Redesigning a minibinder against RnfH

A tyrosine in a loop, just past the end of a strand, marks the binding site on protein RnfH from Ectopseudomonas mendocina. Around it, nonpolar side chains mingle with arginines and other charged residues. The binder is a 93-residue minibinder, and each step applies changes chosen by a script to the parent sequence, the best design up to that point. All structures and shifts in binding described here come from computation, and none has been measured.

Target sequence: MDNPNIAIEVVYALADRQKLLRLSVPVGTTVREAALRSGMQQFFPELDLHHAPLGIFGKAVAKPEERVLEEGERVEIYRPLIADPKEVRKQRAAKAKTREEGEEPA

Starting binder: SDDDVEVQAQLVFAEEDDDGVMIRYLVVVEEEDEVYAYMGALQYDKRSGEFRPKANLTPQPGSSEADVARIVRRYRRKILRALRRLARKWLAQ

Folding the sequences together gives this model.
Amino acid sequence: MDNPNIAIEVVYALADRQKLLRLSVPVGTTVREAALRSGMQQFFPELDLHHAPLGIFGKAVAKPEERVLEEGERVEIYRPLIADPKEVRKQRAAKAKTREEGEEPA
Amino acid sequence: SDDDVEVQAQLVFAEEDDDGVMIRYLVVVEEEDEVYAYMGALQYDKRSGEFRPKANLTPQPGSSEADVARIVRRYRRKILRALRRLARKWLAQ
Repeated sequence: MDNPNIAIEVVYALADRQKLLRLSVPVGTTVREAALRSGMQQFFPELDLHHAPLGIFGKAVAKPEERVLEEGERVEIYRPLIADPKEVRKQRAAKAKTREEGEEPA
Repeated sequence: SDDDVEVQAQLVFAEEDDDGVMIRYLVVVEEEDEVYAYMGALQYDKRSGEFRPKANLTPQPGSSEADVARIVRRYRRKILRALRRLARKWLAQ
């Protein structure tokens, strides 16, 4: 009738401090749900837990809204890097294209 | 050129043990039009100040094991510099 619970962890770290939270969540809880329900935003109000990149045991989860957690897993909340990798790739691709169009044969 | 490669590192979490601190990190390397990412760990001995990166690396989605091995070998010094900076920030707390 009731879903059993599993024990999981949620961690968030800055360069000089971190918080690890231990949770008991129902079987079927996703990675995103665990992060949102962890209370981590109380410790780091600047976190956008709806959009933060998330991982498990050192590996980013592509679809954290769909990845169901298993007993003993640790959800890792990542900070955005200095530049968005997708935006940097777009900028570098656009820069290379502009160079070809504008500088091709001088 | 090698100066156009962007290397960024962030701390994922740190574990204290009796001998020091184990730091898990994420590295992102931007080379030309490509982005490579992997996770690793380093052991830091608080008393000696010695910095020991672990050999096992975990490629992130979109990066193959072979690509990560190449990137780590090619940009070793830039990556280690970023990791040392990350460890120093942690230790300054």

In the starting model, the binder's first strand runs along the site, with Q8 against target I82, Q10 against target R79, V12 against target E76 and Y78, and F13 against target V11, Q18 and R74. From the third strand, M39 meets target G58 and Y78, and V35 meets target P85. Near the end of the binder's helix, W90 lies across target A15 through Q18.

Step 1 is Q8->E + F13->L + E30->L + W90->I, and predicted affinity stays about the same. Binder L13 keeps only target V11, E8 leaves target I82, and I90 just grazes target A15, giving up the broad cover of the tryptophan. In return, binder L30 reaches target R89 as well as V88, and binder E6 forms a salt bridge with target R92. Gains and losses may cancel, and the parent sequence stays.

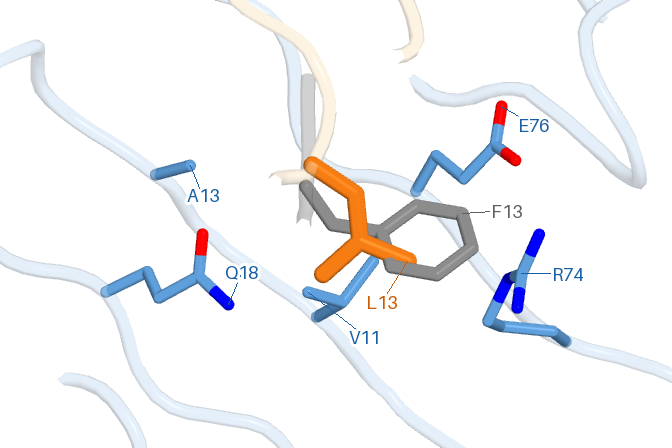
F13->L beside target V11, Q18 and R74, with the old side chain in gray, the new one in orange and target residues in blue. These views use one predicted model apiece and draw its polar contacts as dashes; the text follows the consensus of the predictions, so the two can differ.

In step 2, Q8->E + F13->L + R24->H + L86->Q increases predicted affinity. Binder R24, on the second strand, sits close to the likewise positive target R74, whereas H24 makes no lasting contact, so relief of repulsion is a plausible contributor. Binder L13 rests against target V11 and R74, while E8 and Q86 only brush target I82 and A15, respectively. No single change can be credited, and all four enter the parent sequence.

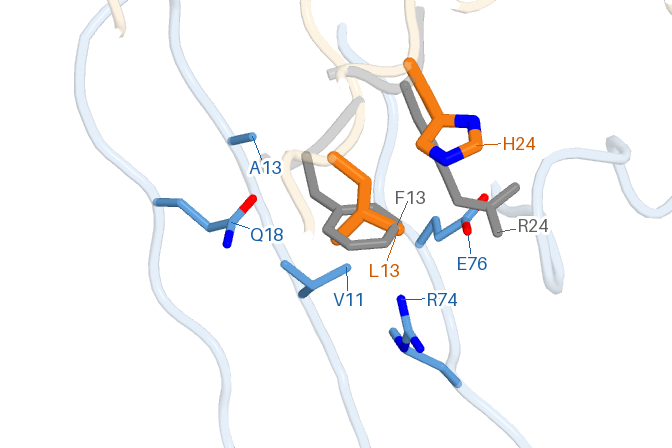
F13->L and R24->H near target V11, Q18, R74 and E76.

Step 3, L11->M + A14->L + V35->R + Q86->F, is expected to make little difference. Binder M11 and F86 both settle against target A15, and R35 trades target P85 for I82 and V88. Binder position 14 keeps its hydrogen bond to target Q18, which uses the backbone and needs no particular side chain. Binder W90, however, loses target D16, R17 and Q18, perhaps offsetting the new packing. The changes are dropped.

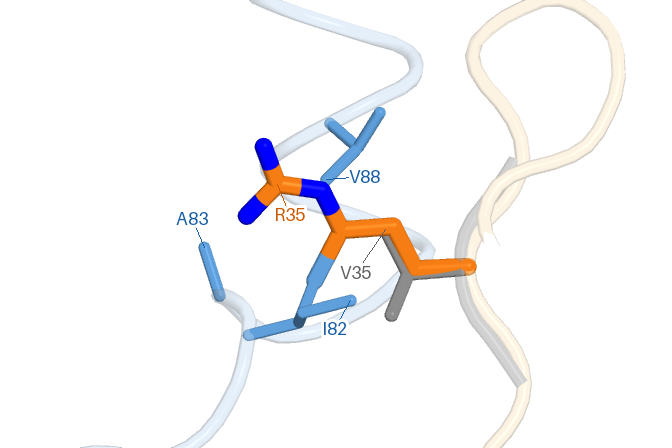
V35->R with target I82, A83 and V88, the old binder laid onto the new pose.

With A55->P in step 4, predicted affinity decreases. Neither residue at this binder loop position holds a contact with the target, yet the pose shifts: binder V12 loses target E76, L13 loses target R74, and L26 loses target L81, while other contacts form. Proline restricts the backbone, which may alter how the loop and neighboring strands sit. Alanine stays.

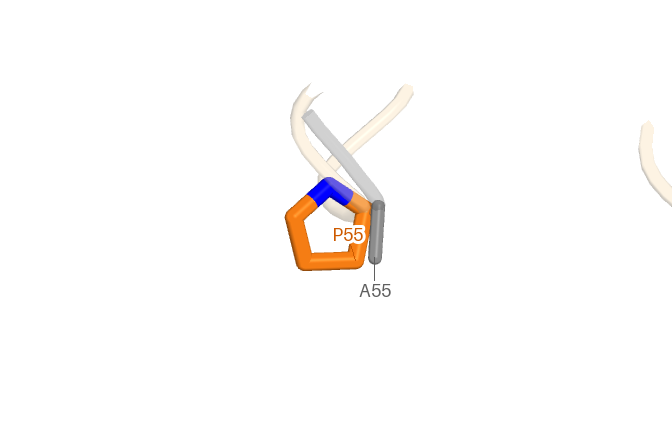
A55->P, the old binder laid onto the new pose, with no target residue near enough to draw.

Step 5, L13->S, is predicted to destabilize the complex severely. The leucine lies against target V11 and R74, but with serine the binder can no longer be placed reliably. A small polar side chain probably cannot cover the valine and the hydrocarbon stretch of the arginine. The parent sequence keeps L13.

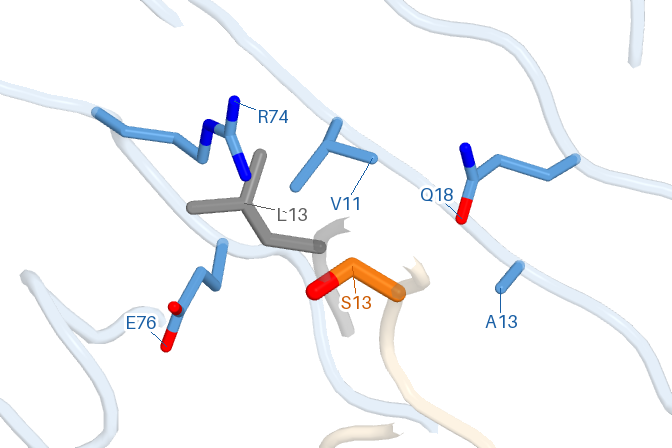
L13->S among target V11, A13, Q18 and R74.

Step 6 tries L13->R, which is expected to hurt, though less than serine. Binder R13 still reaches target V11 and R74, but brings a positive charge next to R74, and binder W90 loses target R17 and Q18. The long side chain may replace some of the leucine's packing while paying an electrostatic cost. Leucine is again retained.

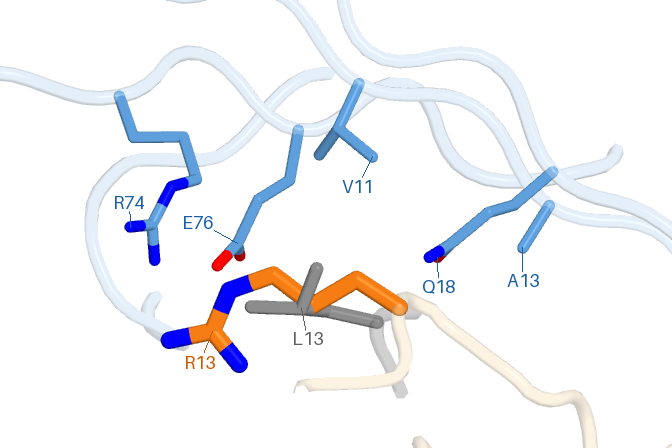
L13->R among target V11, Q18, R74 and E76.

Step 7 combines Q10->V + D33->W + M39->T + Q93->Y, and predicted affinity decreases sharply. No dependable arrangement of the complex emerges. In the parent sequence, Q10 hydrogen-bonds to the backbone of target R79, D33 makes a backbone hydrogen bond to target R89, M39 lies against target G58 and Y78, and Q93 touches target D16. Valine has no polar tip and threonine lacks methionine's reach, but the cause cannot be isolated. None is kept.

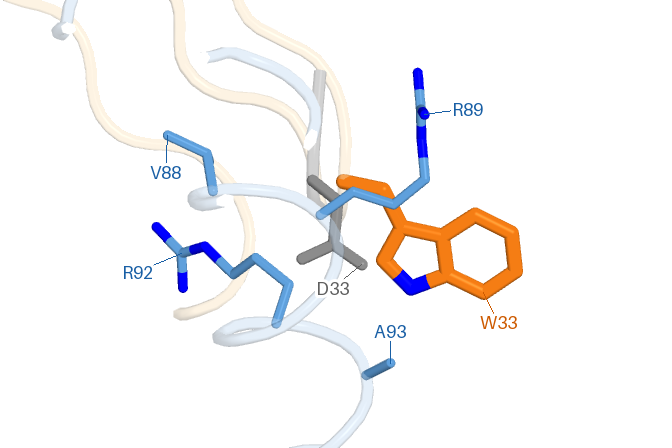
D33->W near target V88, R89 and R92, the old binder laid onto the new pose.

Step 8 combines V28->A + R85->K, and predicted affinity increases sharply. The local contacts do not explain this: binder position 28 only grazes target L81 before and after, and position 85 has no stable partner. Elsewhere, binder E8 gains packing against target L81 and a hydrogen bond to the backbone of I82, and binder L26 gains target Y78. A smaller residue on the second strand may let this target loop settle closer, though neither change is tested alone. Both join the parent sequence.

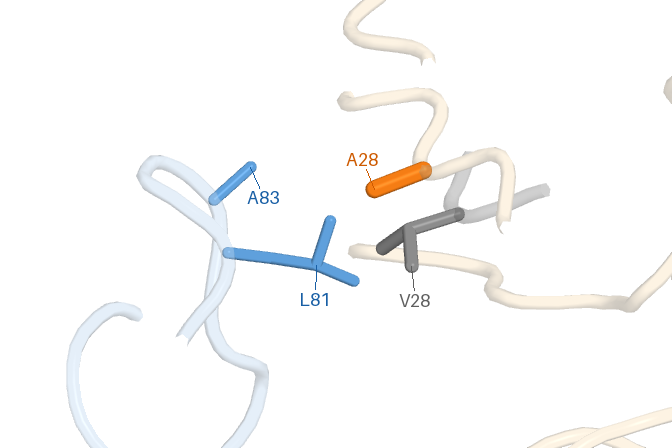
V28->A beside target L81 and A83.

In step 9, E34->R + W90->M is predicted to destabilize the complex greatly. Binder M90 touches only target A15, where the tryptophan spans A15 through Q18. Binder R34, replacing a glutamate with no regular contact, comes within grazing distance of target R89. Lost ring surface and added positive charge near an arginine could both contribute. The pair is discarded.

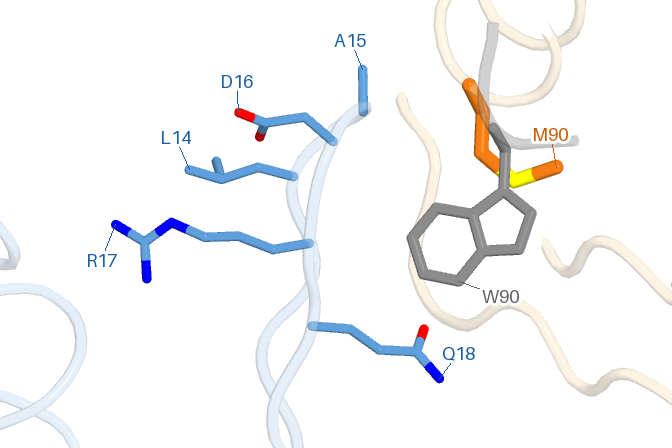
W90->M beside target residues L14 through Q18.

Step 10, V35->F, is expected to hurt badly. On the binder's third strand, valine meets target P85 and V88, and phenylalanine adds A83 and D84. Meanwhile binder Q60 loses its hydrogen bond to the backbone of target G58. The larger ring may nudge the partners out of their fit, although the contacts, mostly gains, give no clear explanation. V35 remains.

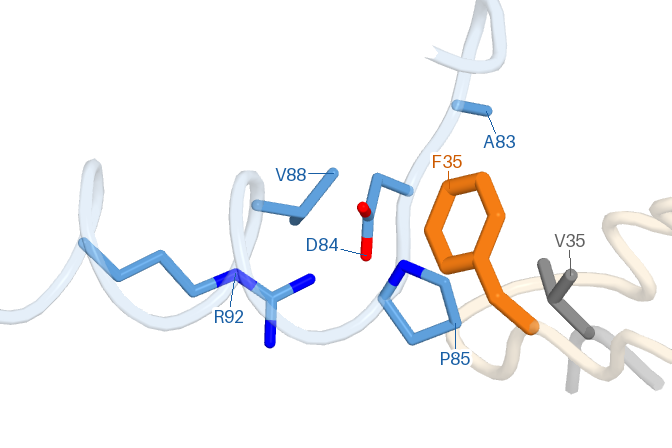
V35->F with target A83, D84, P85 and V88.

For A14->N + W90->K in step 11, the decrease in predicted affinity is large. Binder N14 adds a side-chain hydrogen bond to target Q18, but K90 replaces the tryptophan's packing with only a backbone-to-backbone hydrogen bond to target A15. Binder V35 also loses target P85, and M39 loses target Y78. The new polar bonds seem a poor exchange for that packing, and neither change is kept.

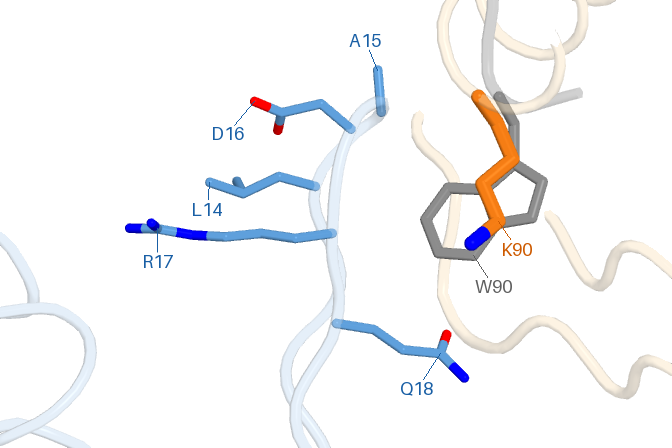
W90->K near target A15, D16, R17 and Q18.

Step 12, E8->Q, restores the starting residue and leaves predicted affinity essentially level. Binder Q8 keeps target I82 and touches R99, but lacks the glutamate's contact with target L81 and its hydrogen bond to the I82 backbone. Binder E6 gains a salt bridge to target R99, which may compensate. A charge at position 8 appears dispensable, though the parent sequence retains E8.

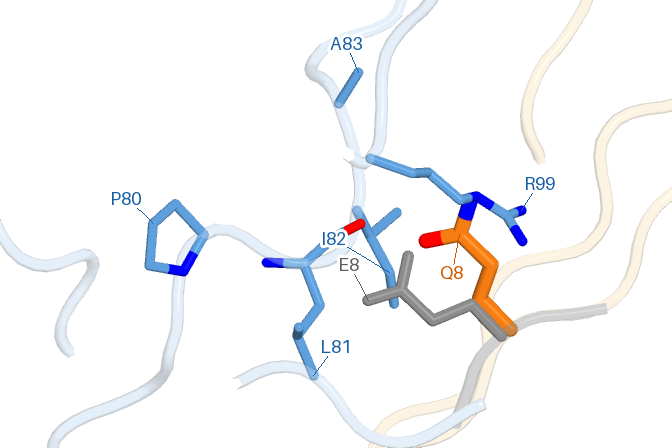
E8->Q with target L81, I82 and R99.

Step 13 makes two loop changes, D33->E + P61->W, predicted to be strongly destabilizing. Binder E33 forms salt bridges with target K95 and R99, and W61 extends from target A60, the proline's partner, to P53, Y78, L81 and R89. Yet binder T58 leaves target K59, Q60 loses its bond to target G58, and V35 leaves target P85. Swapping a rigid proline for a bulky ring may rearrange the loop at the expense of existing contacts. Both changes are set aside.

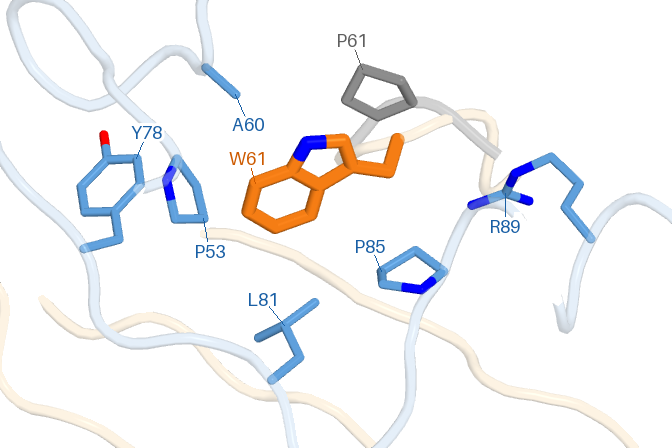
P61->W with target P53, A60, Y78 and L81, the old binder laid onto the new pose.

In step 14, D33->Q + T58->H decreases predicted affinity steeply. Binder D33 rests against target R92, whereas Q33 only skims V88 and R92. Binder H58 touches target K59 as the threonine does, and binder W90 loses target A15. Removing a negative charge beside the target's basic helix is a possible cause, but the bulkier histidine cannot be excluded. The parent sequence is unchanged.

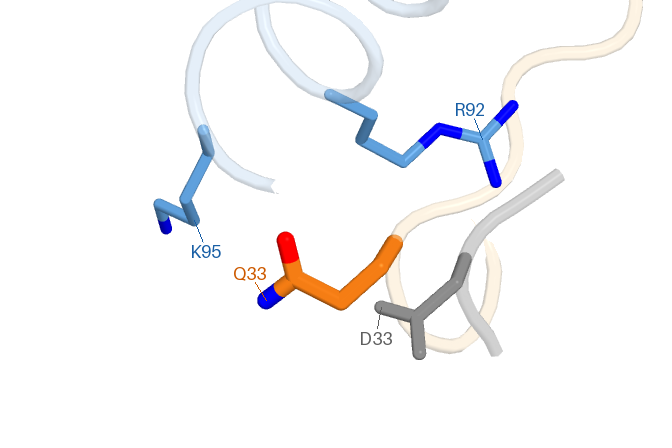
D33->Q near target R92 and K95.

Step 15, G20->A + H24->R + E32->G + E34->R, is predicted to be roughly neutral and is not adopted. Binder R24 is again close to target R74, while A20 and R34 have no persistent partners. New hydrogen bonds, from the backbone of binder G32 to target R92 and from binder Q93 to the backbone of target D16 and R17, may balance the repulsion. R34 is tolerated in this company, which casts more suspicion on W90->M in step 9.

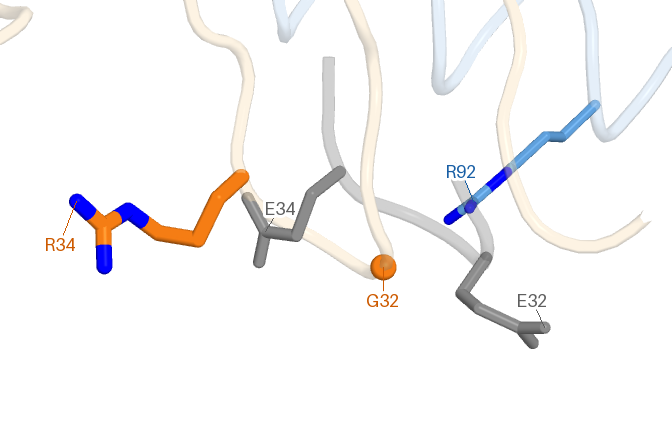
E32->G and E34->R with target R92.

Step 16 is Q10->K, and it is expected to hurt a great deal. The glutamine lies along target R79 and hydrogen-bonds to its backbone; with lysine, the model finds no convincing placement. Losing the amide and putting a positive charge beside an arginine are both plausible causes. The loss of the amide also fits step 7, which includes valine here. Q10 stays.

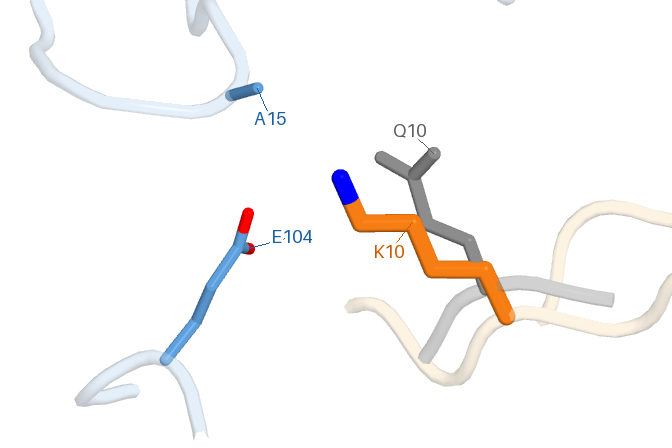
Q10->K with target A15 and E104, the old binder laid onto the new pose.

Step 17 is K89->I, and it is expected to help slightly. On the binder's helix, lysine only brushes target A15, while isoleucine packs against it, and neighboring binder W90 gives up that contact. A branched nonpolar side chain probably suits the alanine's methyl group better. I89 enters the parent sequence.

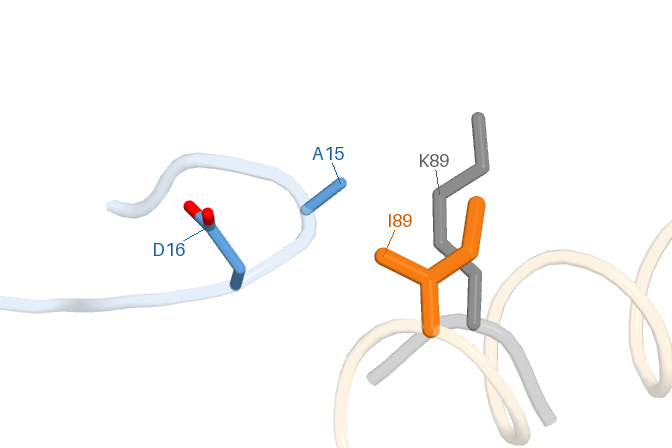
K89->I beside target A15 and D16.

In step 18, W90->M alone brings a large decrease in predicted affinity. Packing against target D16, R17 and Q18 gives way to a backbone-to-backbone hydrogen bond with target A15. Binder I89 moves from target A15 to D16, and farther off, binder V35 loses target P85 and E30 loses its salt bridge to target R92. A flexible methionine apparently cannot stand in for the broad, flat ring in this background. W90 is retained.

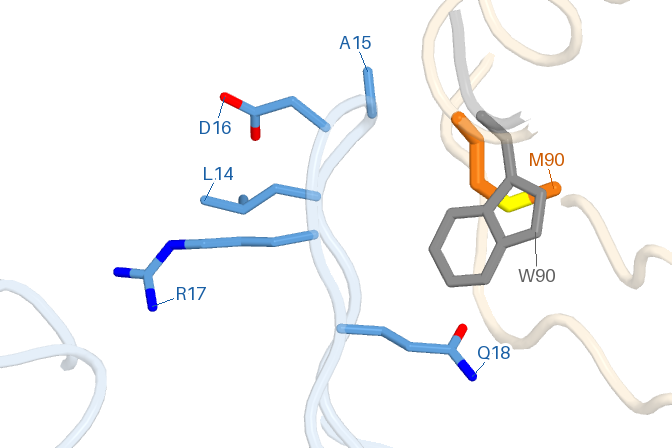
W90->M with target A15, D16, R17 and Q18.

Step 19, E32->G + A37->G + K54->L + W90->M, is predicted to destabilize the complex severely, leaving no trustworthy pose. Of the replaced binder residues, only W90 has firm contacts, with target D16, R17 and Q18. Its replacement is already costly alone, and the glycines may further loosen the binder's loop and third strand. The changes are rejected.

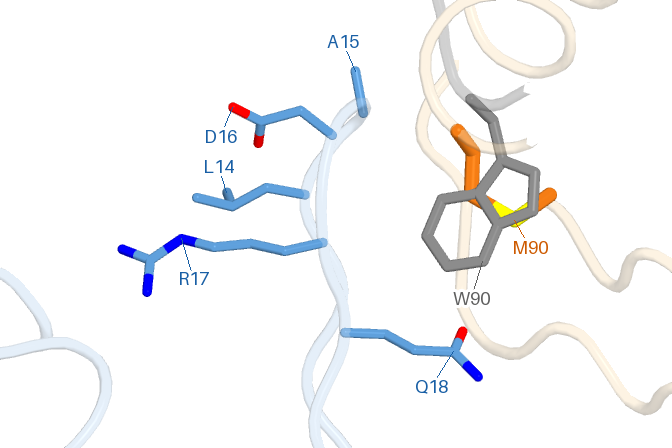
W90->M alongside target residues L14 through Q18.

The best design is the one from step 17, carrying Q8->E + F13->L + R24->H + V28->A + R85->K + L86->Q + K89->I. Its predicted affinity is far higher than that of the start, and its modelled interface is moderately confident.

Final binder: SDDDVEVEAQLVLAEEDDDGVMIHYLVAVEEEDEVYAYMGALQYDKRSGEFRPKANLTPQPGSSEADVARIVRRYRRKILRALRKQARIWLAQ

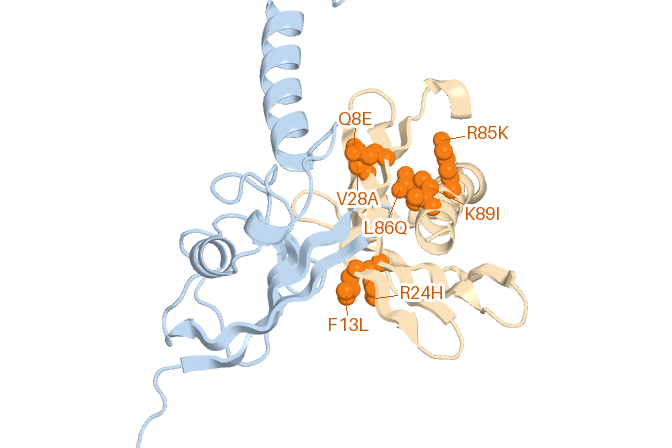
The whole final complex, with the target pale blue, the binder pale orange and side chains that differ from the start as orange spheres.

Against this target, the predictions favor a first strand with glutamine at binder position 10, bonding to the backbone of target R79, and a nonpolar residue such as leucine at 13, facing target V11 and R74. Binder V12, L26 and M39 surround target Y78, though none is varied alone. On the binder's helix, they favor tryptophan at 90 across target D16 through Q18 and, slightly, isoleucine at 89 against target A15. Some combinations absorb the loss of the tryptophan's contacts, but none of those improves on its parent sequence.

Compact side chains are favored facing target L81 through V88: valine over phenylalanine at binder 35, and alanine at 28, whose benefit is seen only together with K85. Acidic binder residues 30, 33 and 34 pair with target R89 and R92 in the final model, although their separate worth is unresolved. The predictions argue against positive charge at binder 10 or 13, serine at 13, proline at 55, and bulk that adds contacts while displacing the binder's loop from target G58 and K59.